Researcher: The target is a DUF6881 domain-containing protein from Alphaproteobacteria.

Target sequence: MAEHSYIRVRWLHTSPDDPVDLWSELDADREEVRKVEIWSDGRVGYASIAGEVGGTCLGEVPVPALHEINLVPQFQAETITNADFEMCWIDAIRRD

Starting minibinder: MSEEKEKKIREIVEEAREALKGKKESMFDRILLVALLLIRNGLYDKELIRRGIELFRDMMKKKR

Structure prediction before any mutation:
Amino acid sequence: MAEHSYIRVRWLHTSPDDPVDLWSELDADREEVRKVEIWSDGRVGYASIAGEVGGTCLGEVPVPALHEINLVPQFQAETITNADFEMCWIDAIRRD
Amino acid sequence: MSEEKEKKIREIVEEAREALKGKKESMFDRILLVALLLIRNGLYDKELIRRGIELFRDMMKKKR
């Protein structure tokens, strides 16, 4: 069985400098292994161990559980499927 | 908001900034840490969290 988990966080704000939609692949220790960030104007950044594009980076701190993220009023976090993440990832790197 | 809460928010935000010093993290991950520290310190009111995040952003701009 795959030990990775996949999450999507919607970030509610009005700043053009920060993403509004974040898609992450996490390993068993909840460390980020791939990430896609999407800004309100449609700009996309992505990161993996192979490289970082568009100002997006992999964090060094494990990602908290979804219920903890969801305590923050500006965030709406949910579990997504591997397939959902992979489609987002392929779209992001194809655009590069 | 009381002077006591404003002082406590500032202290927690400064603690978060110090904990993140030298680490490679996105702005989202930084703000998430700030918010969770506020919550863990009993400051889970929506407005207090927004204030703490705002203060943190201001500190990041001025500490360059």

Modeller: All structures and effects on binding here are computed from a model's assessment of the interface, not measured.

Researcher: With the starting binder as the reference, what does Lys23→Asn/Ile31→Tyr/Arg40→Val do?

Modeller: It is predicted to diminish binding. In the reference, Ile31 rests against target Trp11, Arg40 forms a salt bridge with target Glu68, and Lys23 grazes target Glu60. The candidate cannot be placed reliably, so crowding by tyrosine is only a possible cause.

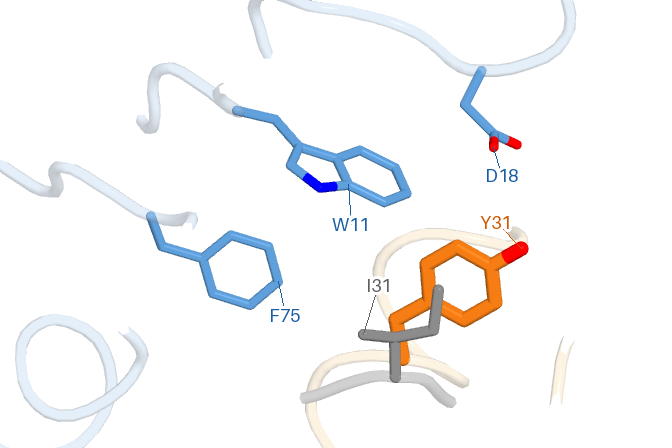
Binder Ile31→Tyr, old side chain gray and new orange, with target Trp11, Asp18 and Phe75 in blue. Dashes in these pictures mark polar contacts in a single prediction; only those that persist from model to model count as bonds in the text.

Researcher: What about Glu25→Leu/Asp29→Glu?

Modeller: This pair is predicted to boost binding and becomes the reference. Loop residue 25 gives up hydrogen bonds to the target backbone but still lies against target Gly59 and Val61, a surface that plausibly suits nonpolar leucine. Binder Lys24 gains a backbone hydrogen bond with target Glu60. In helix 2, Glu29 keeps the salt bridge to target Lys35 and remains near the target's like-charged Glu32.

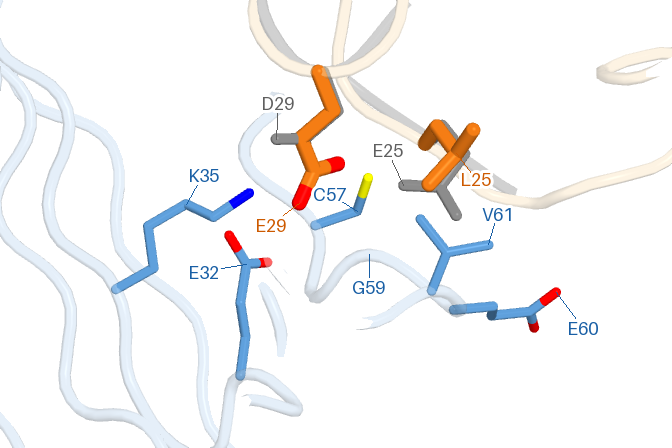
Binder Glu25→Leu/Asp29→Glu with target Glu32, Lys35, Gly59 and Val61.

Researcher: And Phe28→Ala/Leu33→His/Arg50→Asn?

Modeller: The candidate is predicted to boost binding, and all three edits carry forward. Phe28 in helix 2 contacts target Val9, Trp11, Leu22 and Phe75; alanine keeps only the two aromatics. Binder residue 33 stays peripheral, while Asn50 in helix 3 adds a hydrogen bond to target Gln74. A smaller residue 28 may let the helix settle better, but no edit is isolated.

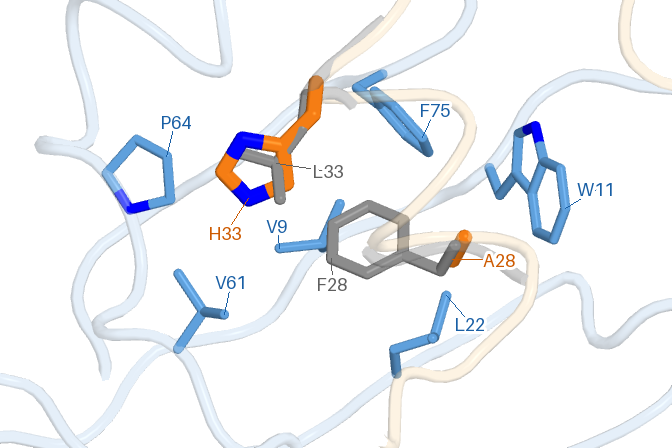
Binder Phe28→Ala/Leu33→His with target Trp11, Leu22, Pro64 and Phe75.

Researcher: How does Tyr44→Thr/Lys46→Ala/Asp58→Glu fare?

Modeller: It is predicted to boost binding, making it the new reference. Binder residues 44 and 58 have no lasting target contact before or after, and Ala46 in helix 3 meets target Pro73 as lysine does. Binder Met27 gains contact with target Asp18, but the contacts offer little explanation.

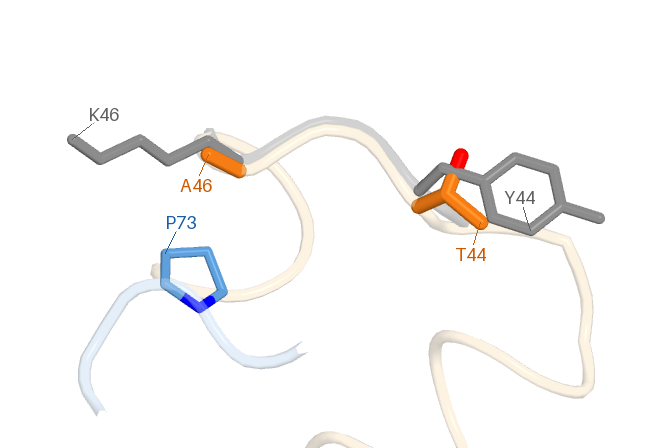
Binder Lys46→Ala/Tyr44→Thr with target Pro73.

Researcher: What happens with Ile31→Val/Asp45→Glu?

Modeller: Predicted binding is about the same, so the reference stays. Valine, one carbon smaller and still hydrophobic, preserves contact with target Trp11 and Phe75. Loop residue 45 remains off the interface. Binder Lys24 loses a hydrogen bond to target Glu60 without evident cost.

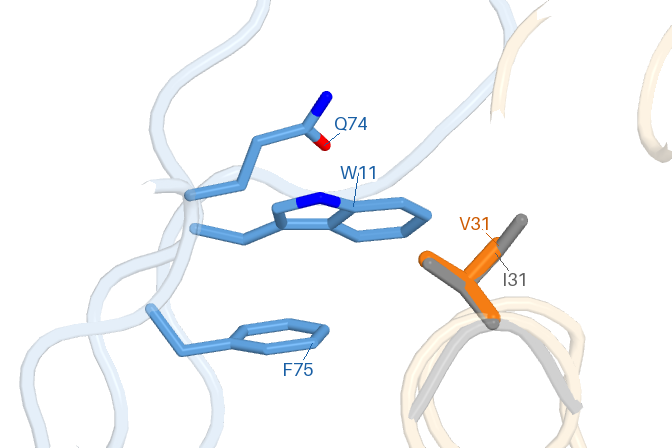
Binder Ile31→Val with target Trp11, Gln74 and Phe75.

Researcher: And Lys7→Arg/Arg64→Gln?

Modeller: These are predicted to leave binding essentially unchanged, and neither is kept. The positions, in helix 1 and at the binder's tail, make no sustained target contact in either form, which probably explains it.

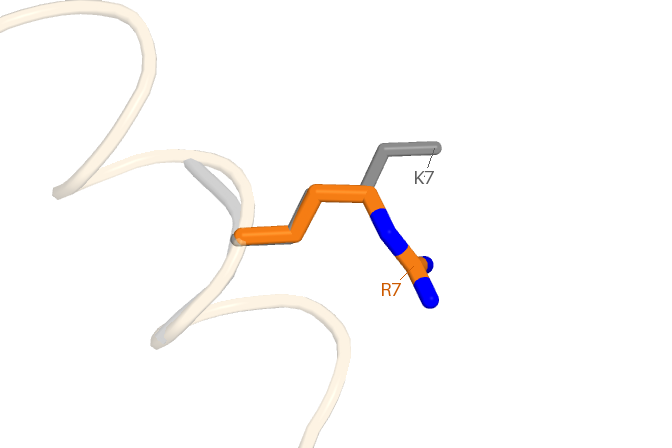
Binder Lys7→Arg, with no target residue near enough to draw.

Researcher: What does Lys24→His/Ser26→Tyr/Ile53→Tyr do?

Modeller: It is predicted to diminish binding sharply. In the reference, Lys24 pairs with target Glu52 and hydrogen-bonds to target Glu60, Ser26 skims target Lys35, and Ile53 in helix 3 leans on target Gln74. Mostly neutral histidine would replace that salt bridge poorly, and the tyrosines might crowd, but there is no dependable bound structure to check.

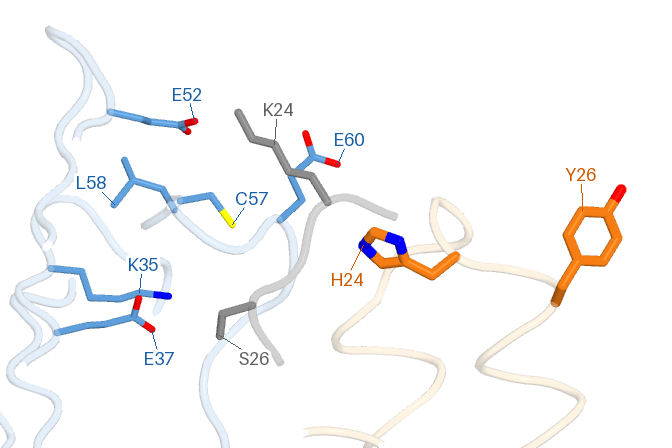
Binder Ser26→Tyr/Lys24→His overlaid on the reference pose, with target Lys35, Glu52 and Glu60.

Researcher: How about Arg17→Ile/Ile31→Ser/Asp45→Glu?

Modeller: Modelled binding holds roughly level, and the reference stands. Binder residues 17 and 45 remain away from the target. Ser31 keeps target Trp11 but lets go of Phe75. New contacts may compensate, including binder Ala28 against target Leu22 and a salt bridge from binder Lys61 to target Asp17.

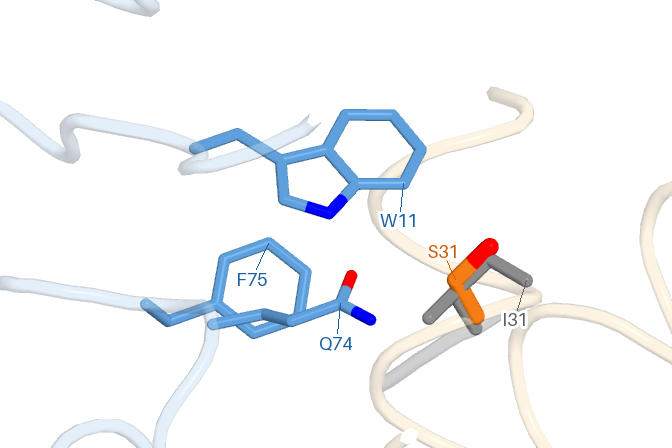
Binder Ile31→Ser with target Trp11, Gln74 and Phe75.

Researcher: And Lys24→Tyr/Ala46→Tyr/Arg57→Asn?

Modeller: Together they are predicted to diminish binding greatly. Tyr24 retains the hydrogen bonds to target Glu60, and Tyr46 still meets target Pro73. However, two salt bridges vanish: binder Lys24 to target Glu52, and Arg57 in helix 3 to target Asp18. Leaving those acids without positive partners is a likely cause.

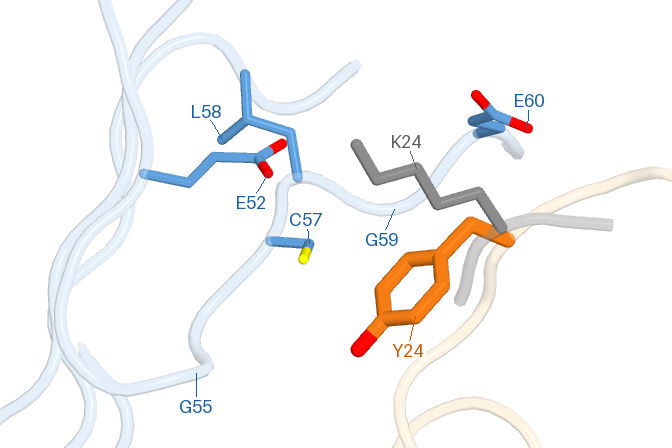
Binder Lys24→Tyr with target Glu52, Cys57, Leu58 and Glu60.

Researcher: What comes of Lys23→Ile/Leu25→Phe/Ile39→Val?

Modeller: This candidate is predicted to diminish binding substantially. Binder residue 23 stays marginal, and Phe25 covers target Gly59 and Val61 as leucine does. The shorter Val39 in helix 2 hardly reaches target Leu71. That looser hydrophobic contact may contribute, though it scarcely explains so large a drop.

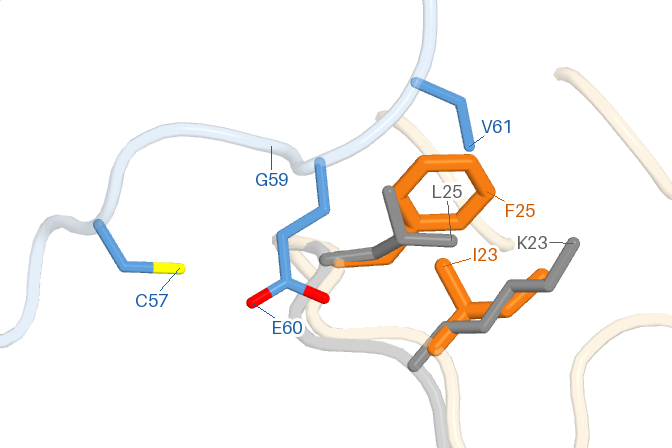
Binder Leu25→Phe/Lys23→Ile with target Gly59, Glu60 and Val61.

Researcher: And Glu29→Asp/Ile31→Ala/Arg40→Asp?

Modeller: It is predicted to diminish binding. Asp29 still pairs with target Lys35, but Ala31 loses target Phe75, and binder Leu36 leaves target Glu68. Binder residue 40 has no stable partner in either design. The Ser31 candidate tolerates the same losses, so the cause is unclear.

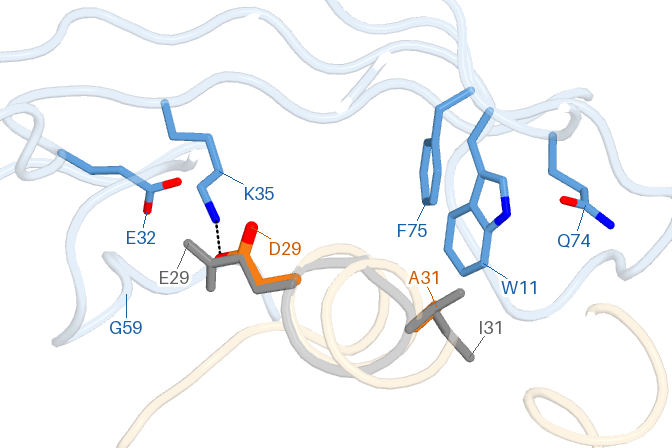
Binder Glu29→Asp/Ile31→Ala with target Trp11, Glu32, Lys35 and Phe75.

Researcher: How does Ala35→Leu/Ile49→Leu/Arg57→Asn compare?

Modeller: The combination is predicted to diminish binding. Leu35 in helix 2 keeps target Val72 and adds Gln74, while residue 49 in helix 3 stays on target Pro73. Asn57 loses the salt bridge to target Asp18, which may outweigh the extra packing around target Val72.

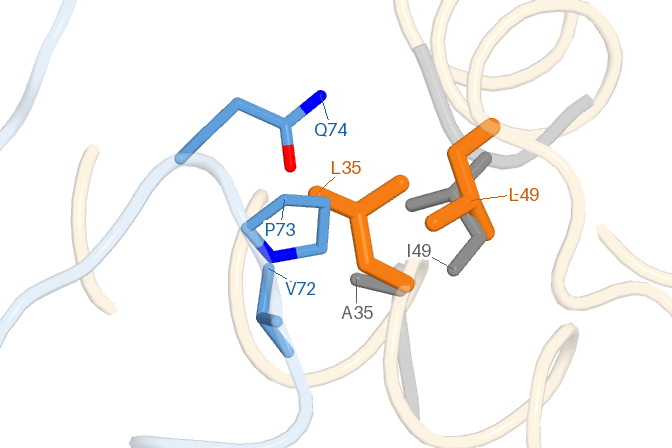
Binder Ala35→Leu/Ile49→Leu with target Val72, Pro73 and Gln74.

Researcher: What about Lys23→Asn/Ile31→Glu?

Modeller: These edits are predicted to diminish binding. Asn23 sits more firmly against target Val61, while Glu31 keeps target Trp11 and loses Phe75. Since serine is tolerated there, the trouble may be a charge beside aromatic rings, though Asn23 could also contribute.

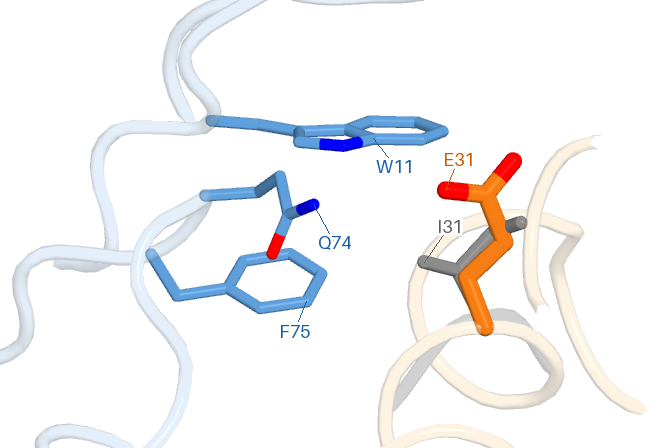
Binder Ile31→Glu with target Trp11, Gln74 and Phe75.

Researcher: And Leu32→Lys/Asn50→Asp/Arg57→Gly?

Modeller: That is predicted to diminish binding severely. Lys32 in helix 2 takes leucine's place among target Pro64, Ile69 and Phe75, where burying a charge is probably costly. Asp50 settles against target Pro73. Gly57 forfeits the salt bridge to target Asp18 and may loosen its own helix.

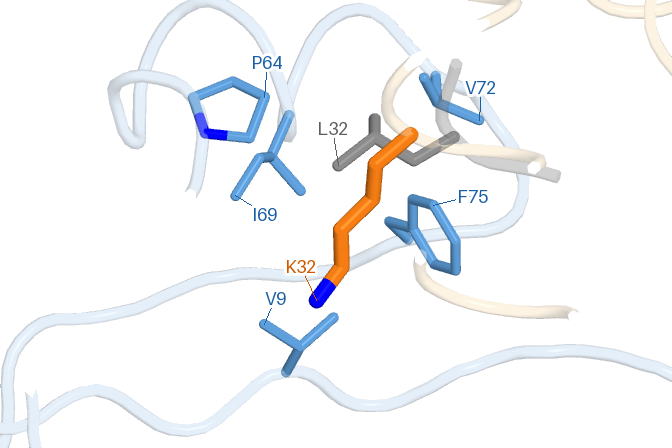
Binder Leu32→Lys with target Pro64, Ile69 and Phe75.

Researcher: What does Met27→Leu/Ala28→Met/Arg57→Val give?

Modeller: It is predicted to diminish binding by a wide margin. Leu27 in helix 2 keeps target Trp11, and Met28 adds target Leu22. Yet target Asp18 loses contact with both binder residues 27 and 57. That loss, or renewed bulk at 28, could be responsible.

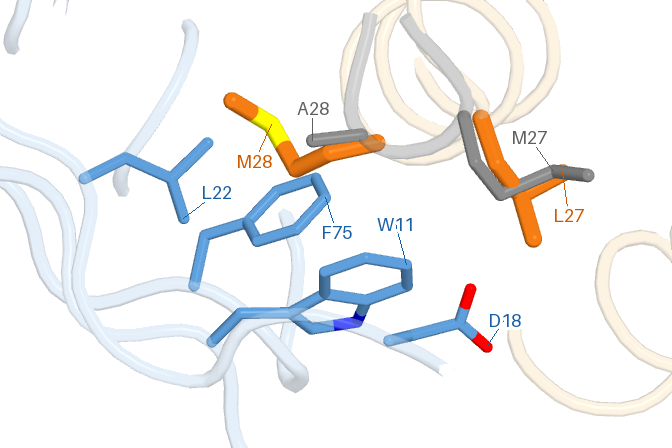
Binder Ala28→Met/Met27→Leu with target Trp11, Asp18, Leu22 and Phe75.

Researcher: How about Met27→Lys/Ala35→Glu/Asn50→Asp?

Modeller: This set is predicted to diminish binding strongly. Lys27 adds a salt bridge to target Asp18, and Glu35 a hydrogen bond to target Gln74. However, binder Ala46, Ile49 and Ile53 lose their hold on target Pro73 and Gln74, and Asp50 has no lasting partner. The new polar contacts apparently cannot make up for that packing.

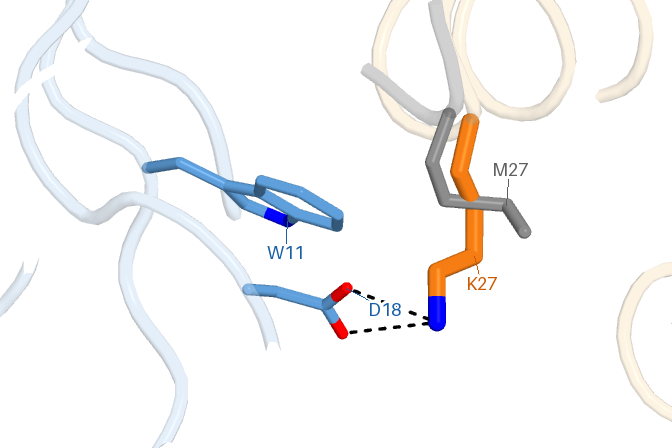
Binder Met27→Lys with target Trp11 and Asp18.

Researcher: And Leu32→Phe/Ala46→Met/Ile53→Leu?

Modeller: The candidate is predicted to diminish binding steeply. Phe32 keeps leucine's partners and adds target Glu68 and Val72; Met46 and Leu53 retain target Pro73 and Gln74, respectively. Meanwhile, binder Lys24 loses its salt bridge to target Glu52 and a backbone hydrogen bond to target Glu60. The added bulk may shift the binder enough to dislodge that loop.

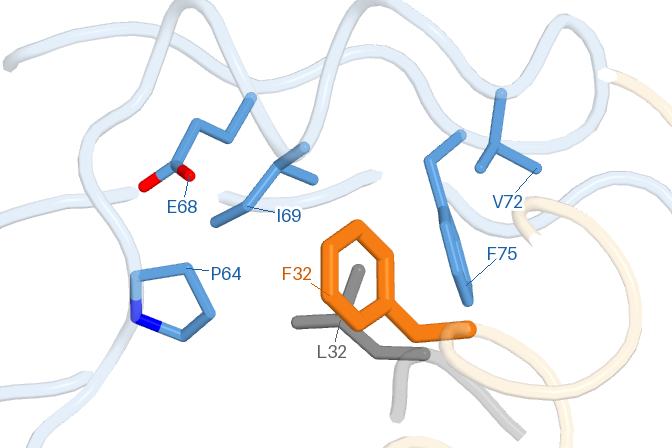
Binder Leu32→Phe with target Pro64, Glu68, Ile69, Val72 and Phe75.

Researcher: Which design is best overall?

Modeller: The reference carrying Glu25→Leu/Phe28→Ala/Asp29→Glu/Leu33→His/Tyr44→Thr/Lys46→Ala/Arg50→Asn/Asp58→Glu, a set predicted to boost binding greatly over the start.

Final sequence: MSEEKEKKIREIVEEAREALKGKKLSMAERILHVALLLIRNGLTDAELINRGIELFREMMKKKR

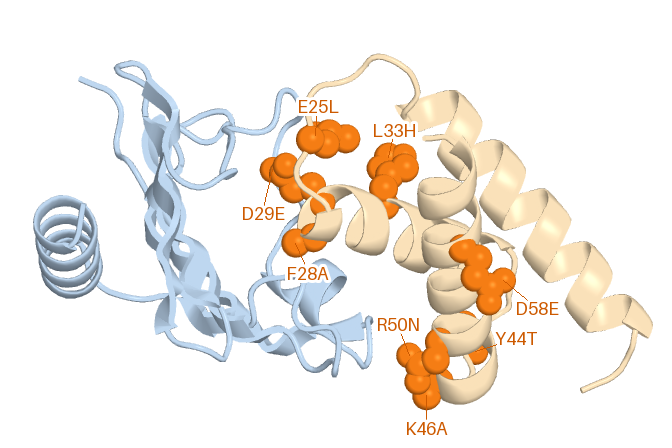
The final complex, target pale blue and binder pale orange, with side chains changed from the start as orange spheres.

Researcher: What does this target want from a binder?

Modeller: The predictions favor a closely fitted hydrophobic center flanked by salt bridges, though grouped edits make each position's preference an inference. Binder Met27, Ala28 and Ile31 cover target Trp11, with the latter two also on Phe75, and binder Leu32 fits among target Pro64, Ile69 and Phe75. Small or medium nonpolar side chains at binder positions 35, 39, 46, 49 and 53 follow the target from Leu71 to Gln74, while binder Leu25 and Leu36 cover target Val61 and Pro64.

Around these, the favored charges are binder Lys24 for target Glu52, binder Arg57 for target Asp18, and binder Glu29 for target Lys35. Every candidate replacing Lys24 or Arg57 is predicted to diminish binding. The predictions also argue against charges at binder positions 31, 32 and 35, and against extra bulk at 28 or 32, even when it adds contacts.